The target was the helix-turn-helix conjugative transposon-like domain-containing protein from Bacilli.

Target sequence: MKKTKRYIPSIPVETIKAASSGDSIAMTIVLSKYQNYISRVAMKSVYEEEKGMVMYMDEYMRRQLETKLIEKILEFDTTR

Starting minibinder sequence: SEEAKEHLKFAEAIKEIFKEVIEKLKPKIEEEAAELGGEAGEESIRLDVGNLEEFLAGLEEEVAEWRRRAAQ

Predicted structure:
């Protein structure tokens, strides 16, 4: 049983390469590491008079971020 | 250590994507703040920019960690 690489970004290099080659399972693994990052960037504040600043998720931005990550991961193979 | 160097290259590439997105978001935050105006607009900038800066600092820390490992 391999040592678990919990919360250290330990995506195996082989998994990164598979994702860059279009492997959907590998892509899912890579994207899952960045889900919290995607969510943080997609958060918006809105000022509400009684509540002050309220945070909510911009789903359009979230989808754009995922697409950009997928595109970059697919392009990563060209850096070899 | 070669594995760490590959991780560093990947982490740097990912950071660059998010950095680009953050730079595009800042003008939008300013535009929204101008619509609000006054103190509400200033607070909106502070909160949204603070959130993005904290996030980018986390990515930079991850890159620094891989850089340290790659140097072993």
């Amino acid at each position: 049983m391999k040592k678990t690489k919990r919360y250290i970004p330990s995506i195996p290099v082989e998994t990164i390469k598979a994702a860059s080659s279009g492997d959907s399972i590998a892509m899912t693994i890579v994207l899952s590491k960045y889900q919290n990052y995607i969510s943080r960037v997609a958060m918006k504040s809105v000022y509400e008079e009684e509540k002050g600043m309220v945070m909510y998720m911009d789903e359009y931005m979230r989808r754009q971020l995922e697409t950009k990550l997928i595109e970059k991961i697919l392009e990563f193979d060209t850096t070899r | 250590s070669e594995e760490a160097k590959e991780h560093l290259k990947f982490a740097e590439a990912i950071k660059e994507i998010f950095k680009e997105v953050i730079e595009k978001l800042k003008p939008k935050i300013e535009e929204e703040a101008a619509e609000l105006g006054g103190e509400a607009g200033e607070e909106s900038i502070r909160l949204d920019v603070g959130n993005l800066e904290e996030f980018l600092a986390g990515l930079e820390e991850e890159v620094a960690e891989w850089r340290r490992r790659a140097a072993q």

All structures and outcomes described here were predicted by a model, and none was measured in an experiment.

## Step 1: F10I and V21S

The predicted binding outcome for F10I with V21S, relative to the starting design, was a loss. On the binder's first helix, F10 had nestled among target I16, V30, Y34, I73 and F76, while V21 had rested against target L65 and K68. The variant could not be placed reliably, so its contacts were unknown. Both substitutions removed nonpolar surface, a plausible cost. The starting design remained the incumbent.

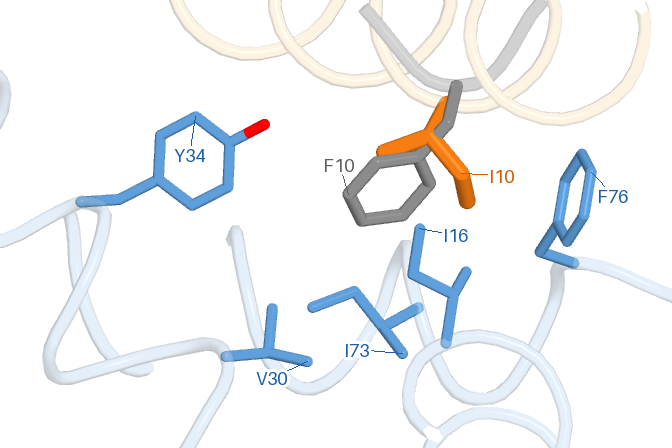
F10I near target I16, V30, Y34, I73 and F76, with the old side chain gray, the new one orange and target residues blue. Here and below, any dashes link polar atoms that lie close in one sampled model; only those that persist from model to model count as bonds in the text.

## Step 2: V21I

When V21I was modeled, the stability of the complex was essentially unaffected. Isoleucine touched target L65 and K68 just as valine had, so its extra carbon found no new partner. Elsewhere, binder A13 gained target F76, while binder E3 and F10 lost target V13 and I73, respectively. Valine was retained.

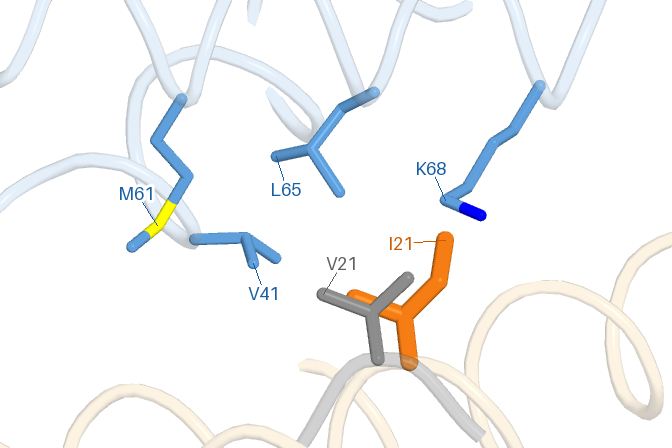
V21I beside target V41, M61, L65 and K68.

## Step 3: I17V

The predicted grip of the I17V variant on the target tightened greatly. Binder I17, on the first helix, had lain against target L69 and K72; valine kept both and added K68. Binder A13, D48 and E62 also gained packing against target F76, S45 and Y37, respectively. Removing one carbon may have let the binder seat itself better, although these modest changes did not fully explain so large an effect. The variant became the incumbent.

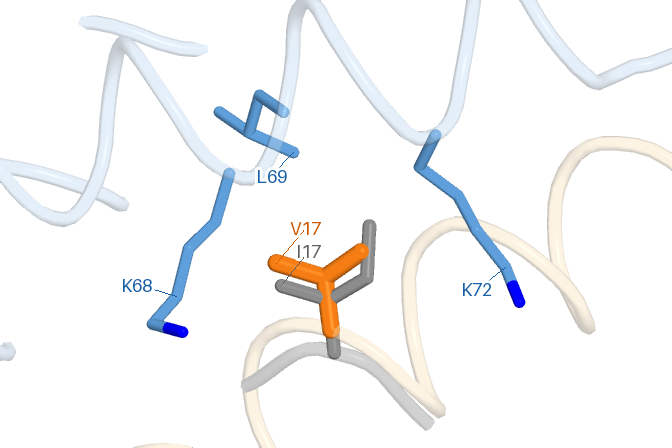
I17V against target K68, L69 and K72.

## Step 4: K9F and A13L

The variant carrying K9F and A13L was expected to bind more weakly than the incumbent. Neither enlarged side chain found another partner: F9 still met target F76, and L13 still met target K72 and F76. Binder E20 gained a salt bridge to target K68, but binder I14 and F18 both lost target L69. Added bulk may have lifted the first helix from that leucine. Neither substitution was kept.

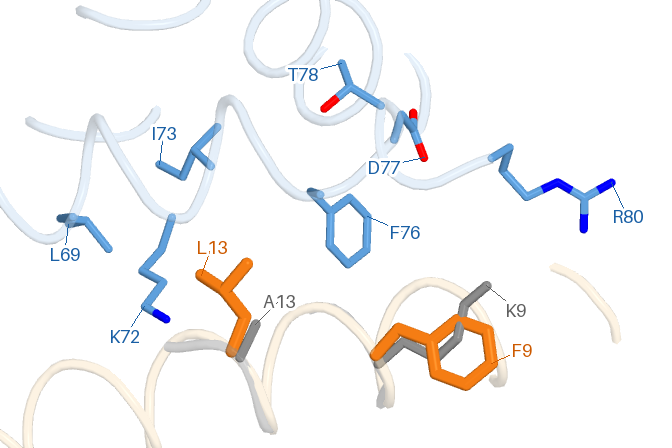
A13L and K9F with target L69, K72, I73, F76, D77, T78 and R80.

## Step 5: E6F and K9R

Per the model, E6F with K9R probably enhanced recognition of the target. Binder E6 had touched only target V13, whereas phenylalanine spread across V13, I16, K17, F76 and T78, a largely nonpolar surface suited to an aromatic ring. Binder R9 preserved lysine's contact with target F76, lay against R80 despite their shared charge, and hydrogen bonded to the loop backbone at D77 and R80. Either substitution could have supplied the gain, and both entered the incumbent.

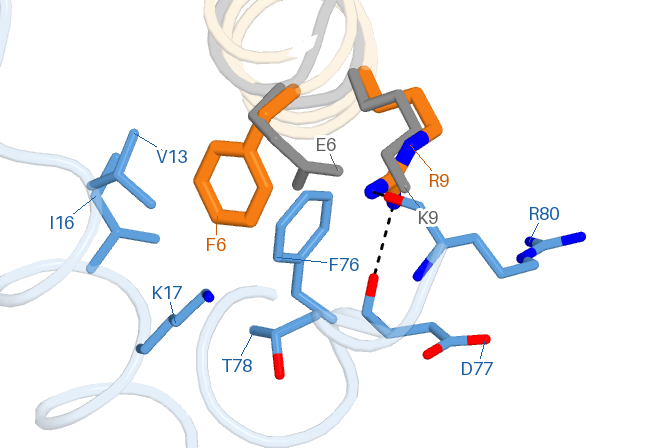
E6F and K9R with target V13, I16, K17, F76, D77, T78 and R80.

## Step 6: E3D and F18H

The variant with E3D and F18H performed worse than the incumbent in the prediction. Binder position 3 still touched target V13. Binder F18, however, had joined a hydrophobic cluster of target Y37, I38, V41, L65 and L69, of which histidine retained only Y37, adding a hydrogen bond to it. Binder V21 and I22 also lost packing. New polar contacts apparently could not replace the buried nonpolar surface, and the pair was dropped.

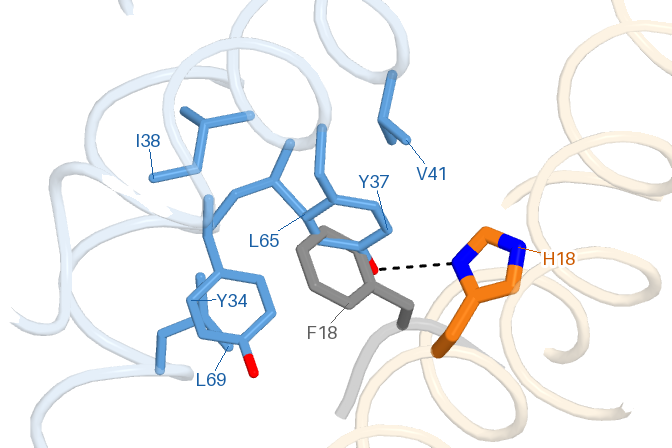
F18H among target Y34, Y37, I38, V41, L65 and L69.

## Step 7: F18K and V21L

For F18K with V21L, the computed result was a large loss of binding relative to the incumbent. Binder K18 reached only target Y34 and L69, giving up most of the phenylalanine's cluster. Binder L21 kept target L65 and K68 and added Q64, but binder D48 lost its hydrogen bonds to target S45. A charge in hydrophobic surroundings was the likeliest liability, though it was not tested alone. The incumbent stood.

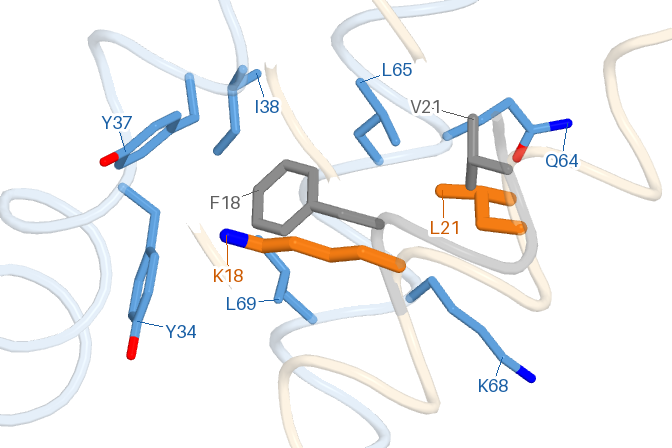
F18K and V21L with target Y34, Y37, I38, Q64, L65, K68 and L69.

## Step 8: F6R and E54F

When F6R and E54F were modeled together, the complex was destabilized. Binder R6 exchanged the ring's broad packing for a hydrogen bond to the backbone of target R80, and brought its positive charge near target K17, probably a poor trade. On the second helix, binder E54 had only grazed target R40, and phenylalanine there found no lasting partner. Both substitutions were discarded.

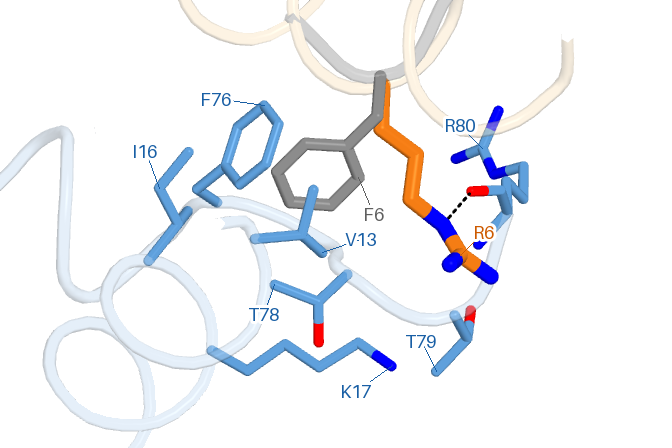
F6R near target V13, I16, K17, F76, T78, T79 and R80.

## Step 9: R9W

The modeled grip of the R9W variant neither tightened nor loosened appreciably. Tryptophan lay against target F76 and R80 as arginine had, but lacked its hydrogen bonds to the loop backbone. It also removed the positive charge beside target R80, so the two effects may have canceled. Arginine stayed.

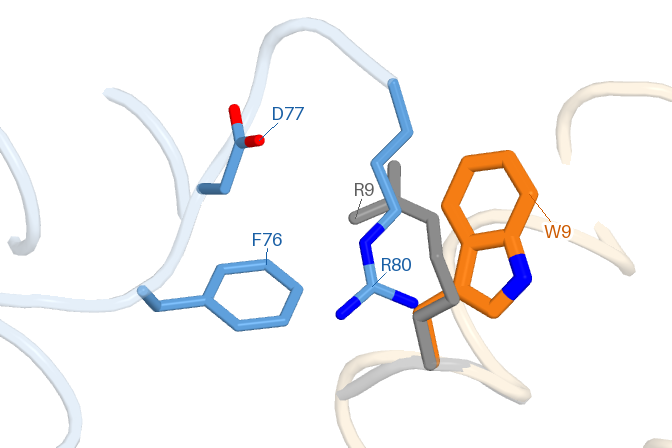
R9W beside target F76, D77 and R80.

## Step 10: L59I

The L59I variant was predicted to bind on par with the incumbent. Both isomers leaned from the second helix onto target Y37, and no other contact changed. This site appeared indifferent to where the side chain branched, and leucine was kept.

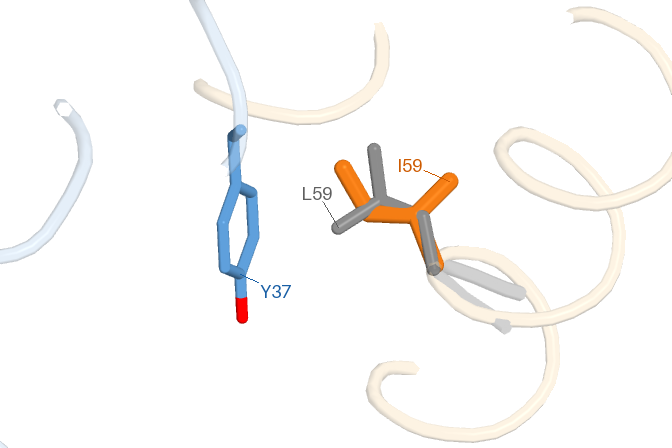
L59I against target Y37.

## Step 11: E16I

According to the model, E16I probably left recognition intact. On the first helix, binder E16 had formed a salt bridge with target K72, which isoleucine merely brushed. The bridge seemed to contribute little, as is common when water competes for both charges. The incumbent was unchanged.

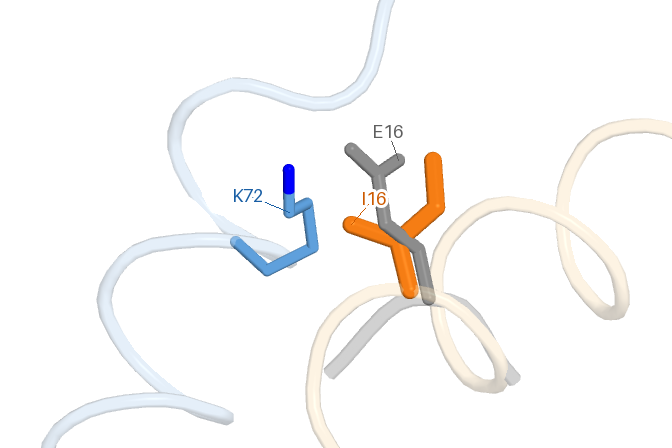
E16I beside target K72.

## Step 12: V17A and E65A

Against the target, the variant with V17A and E65A was computed to perform worse than the incumbent. Binder A17 still touched target K68, L69 and K72, though with less surface to offer, and binder A13 lost target K72. On the second helix, E65A removed a contact with target I8. Thinner packing at either site could have outweighed new salt bridges from binder E20 to target K68 and K72. Neither alanine was carried forward.

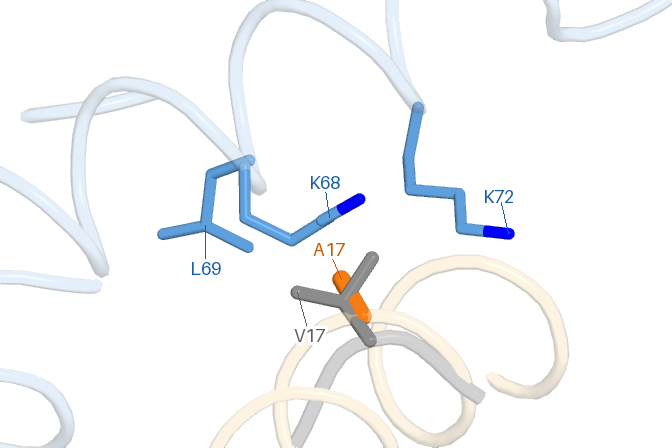
V17A against target K68, L69 and K72.

## Step 13: L25I and E62R

The predicted binding outcome for L25I with E62R was a wash. Binder L25 had only skimmed target V41 and M61, while isoleucine settled on M61. Binder E62 had packed against and hydrogen bonded to target Y37; arginine bonded instead to the backbone of target P9. These exchanges may have balanced, and the incumbent remained.

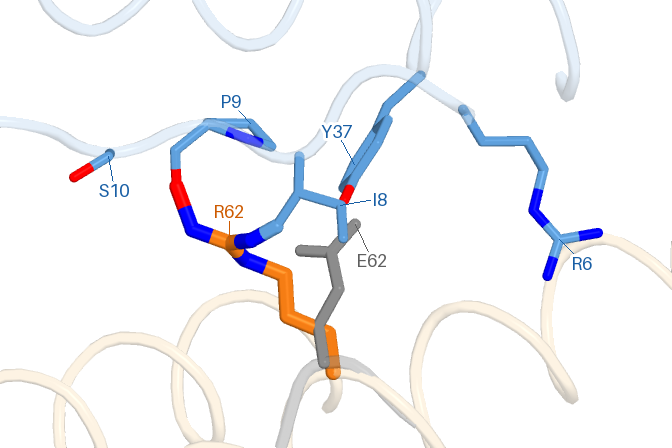
E62R with target R6, I8, P9, S10 and Y37.

## Step 14: F18H and E54R

Modeling F18H with E54R gave a less stable complex. Binder H18 again held only target Y37, and binder V21 and I22 again lost packing. Binder R54 made no steady contact where glutamate had grazed target R40. The same pattern with a different companion substitution pointed to histidine as the probable cause. The pair was set aside.

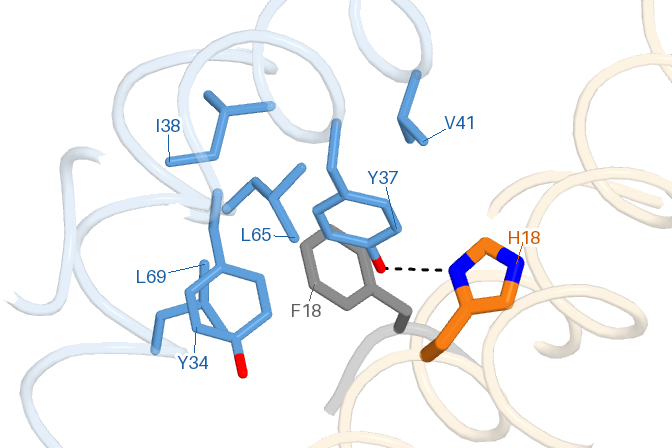
F18H with target Y34, Y37, I38, V41, L65 and L69.

## Step 15: E16Q and V17F

With E16Q and V17F, the predicted grip stayed about the same. Glutamine gave up the salt bridge to target K72. Binder F17 kept valine's partners, target K68, L69 and K72, although binder A13, I14 and F18 lost target K72, L69 and L65, respectively. Tolerance of so large a ring, at least in this pairing, argued against a simple size limit as the reason valine had outperformed isoleucine. The incumbent was retained.

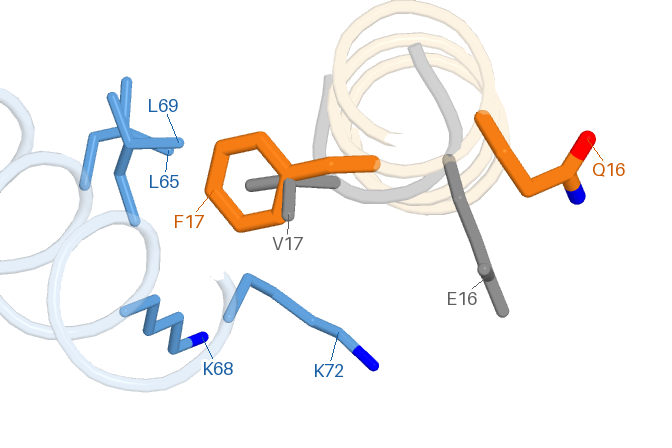
V17F and E16Q beside target L65, K68, L69 and K72.

## Step 16: H7Y and S44K

The variant bearing H7Y and S44K was expected to bind more strongly than the incumbent. Binder H7 had touched only target V13; tyrosine covered I11, V13 and I16 and hydrogen bonded to the backbone of I11 and V13. On the second helix, binder S44 had hydrogen bonded to target S45, whereas lysine bonded to that strand residue's backbone and lay along target M53. Each longer side chain thus combined packing with a backbone bond, and their contributions could not be separated. This variant became the incumbent.

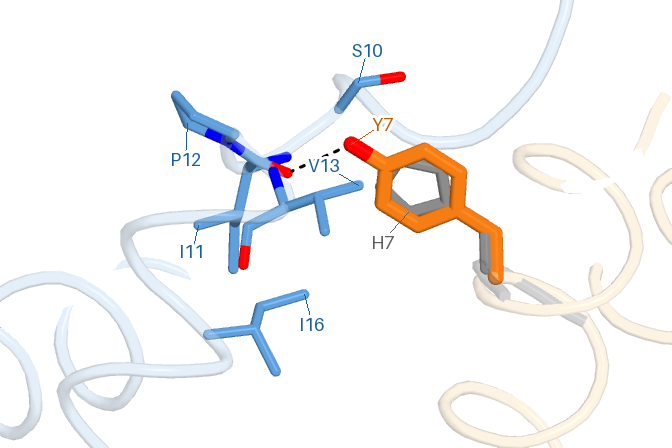
H7Y with target S10, I11, P12, V13 and I16.

## Step 17: I14Y and D48N

Per the model, I14Y with D48N probably impaired recognition. Binder I14 had spanned target Y34 and L69; tyrosine kept Y34 but traded L69 for Y37. Binder N48 preserved aspartate's hydrogen bonds to target S45 but no longer touched target K44, and binder E16 lost its salt bridge. Either a poorer hydrophobic fit or the removal of a negative charge near target K44 could have been responsible. Neither substitution was adopted.

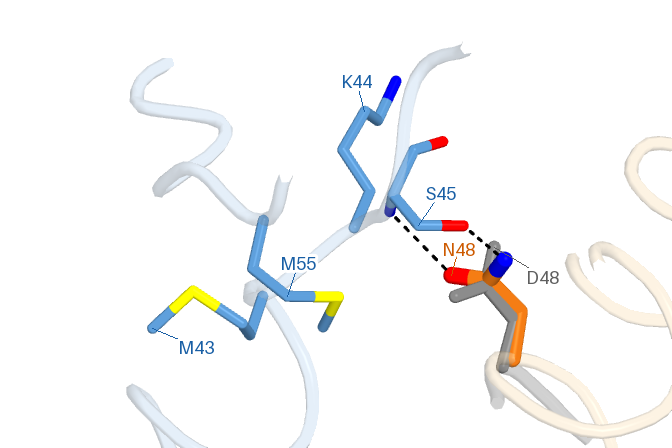
D48N beside target M43, K44, S45 and M55.

## Step 18: F10Y and E16D

The variant with F10Y and E16D performed far worse than the incumbent in the prediction. Binder Y10 kept target I16, Y34 and F76 but lost I73, while the shorter D16 no longer bridged to target K72. Binder E62 also lost its packing on target Y37. Because the salt bridge had seemed dispensable earlier, suspicion fell on the tyrosine, whose hydroxyl would be costly to bury in a nonpolar pocket. The pair was rejected.

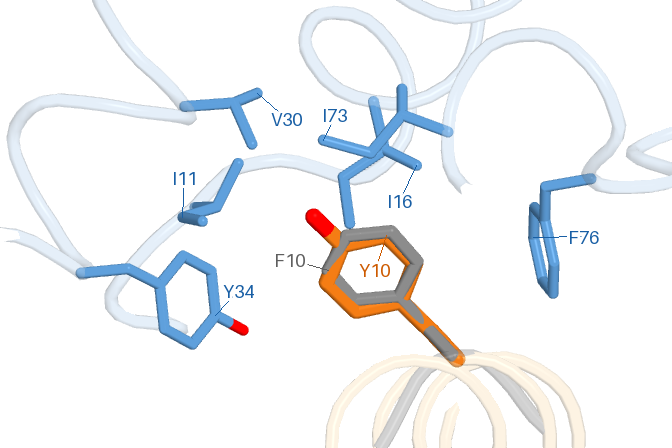
F10Y among target I11, I16, V30, Y34, I73 and F76.

## The resulting design

The best design was the incumbent from step 16, carrying E6F, H7Y, K9R, I17V and S44K. Its interface was modeled with confidence, and its predicted binding was far better than that of the start.

Final sequence: SEEAKFYLRFAEAIKEVFKEVIEKLKPKIEEEAAELGGEAGEEKIRLDVGNLEEFLAGLEEEVAEWRRRAAQ

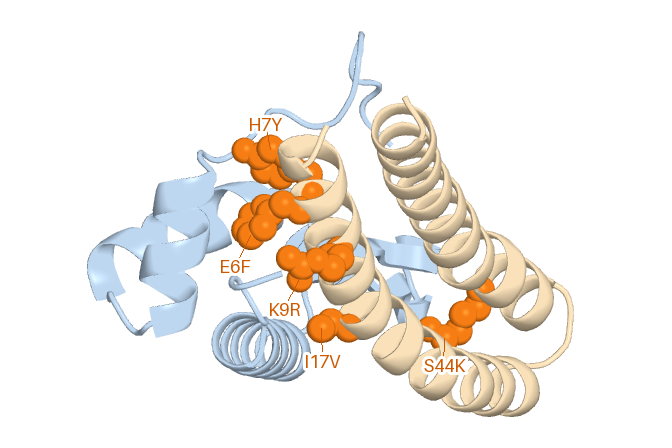
The whole final complex, with the target pale blue, the binder pale orange and side chains that differ from the start as orange spheres.

## What the predictions favored

The predictions favored a hydrophobic face on the binder's first helix: F10 among target I16, Y34, I73 and F76, I14 across target Y34 and L69, and F18 among target Y37, I38, V41, L65 and L69. At binder position 17, valine was much preferred to isoleucine, while position 21 accepted either. The favored variants extended this face with aromatic residues at positions 6 and 7, over target V13 and I16, and position 9 accommodated arginine or tryptophan against target F76 and R80.

On the second helix, the favored design used binder K44 and D48 to hydrogen bond to the target strand at S45, and nonpolar F55 and L59 to cover target Y37. Binder positions 16, 25, 59 and 62 tolerated some change, and extra salt bridges did not rescue variants that had lost packing.

The features to avoid, all inferred from paired substitutions, were polar or charged residues at binder position 18, replacement of F10, arginine at position 6 and, less certainly, added bulk at 13 or 14 and alanine at 17.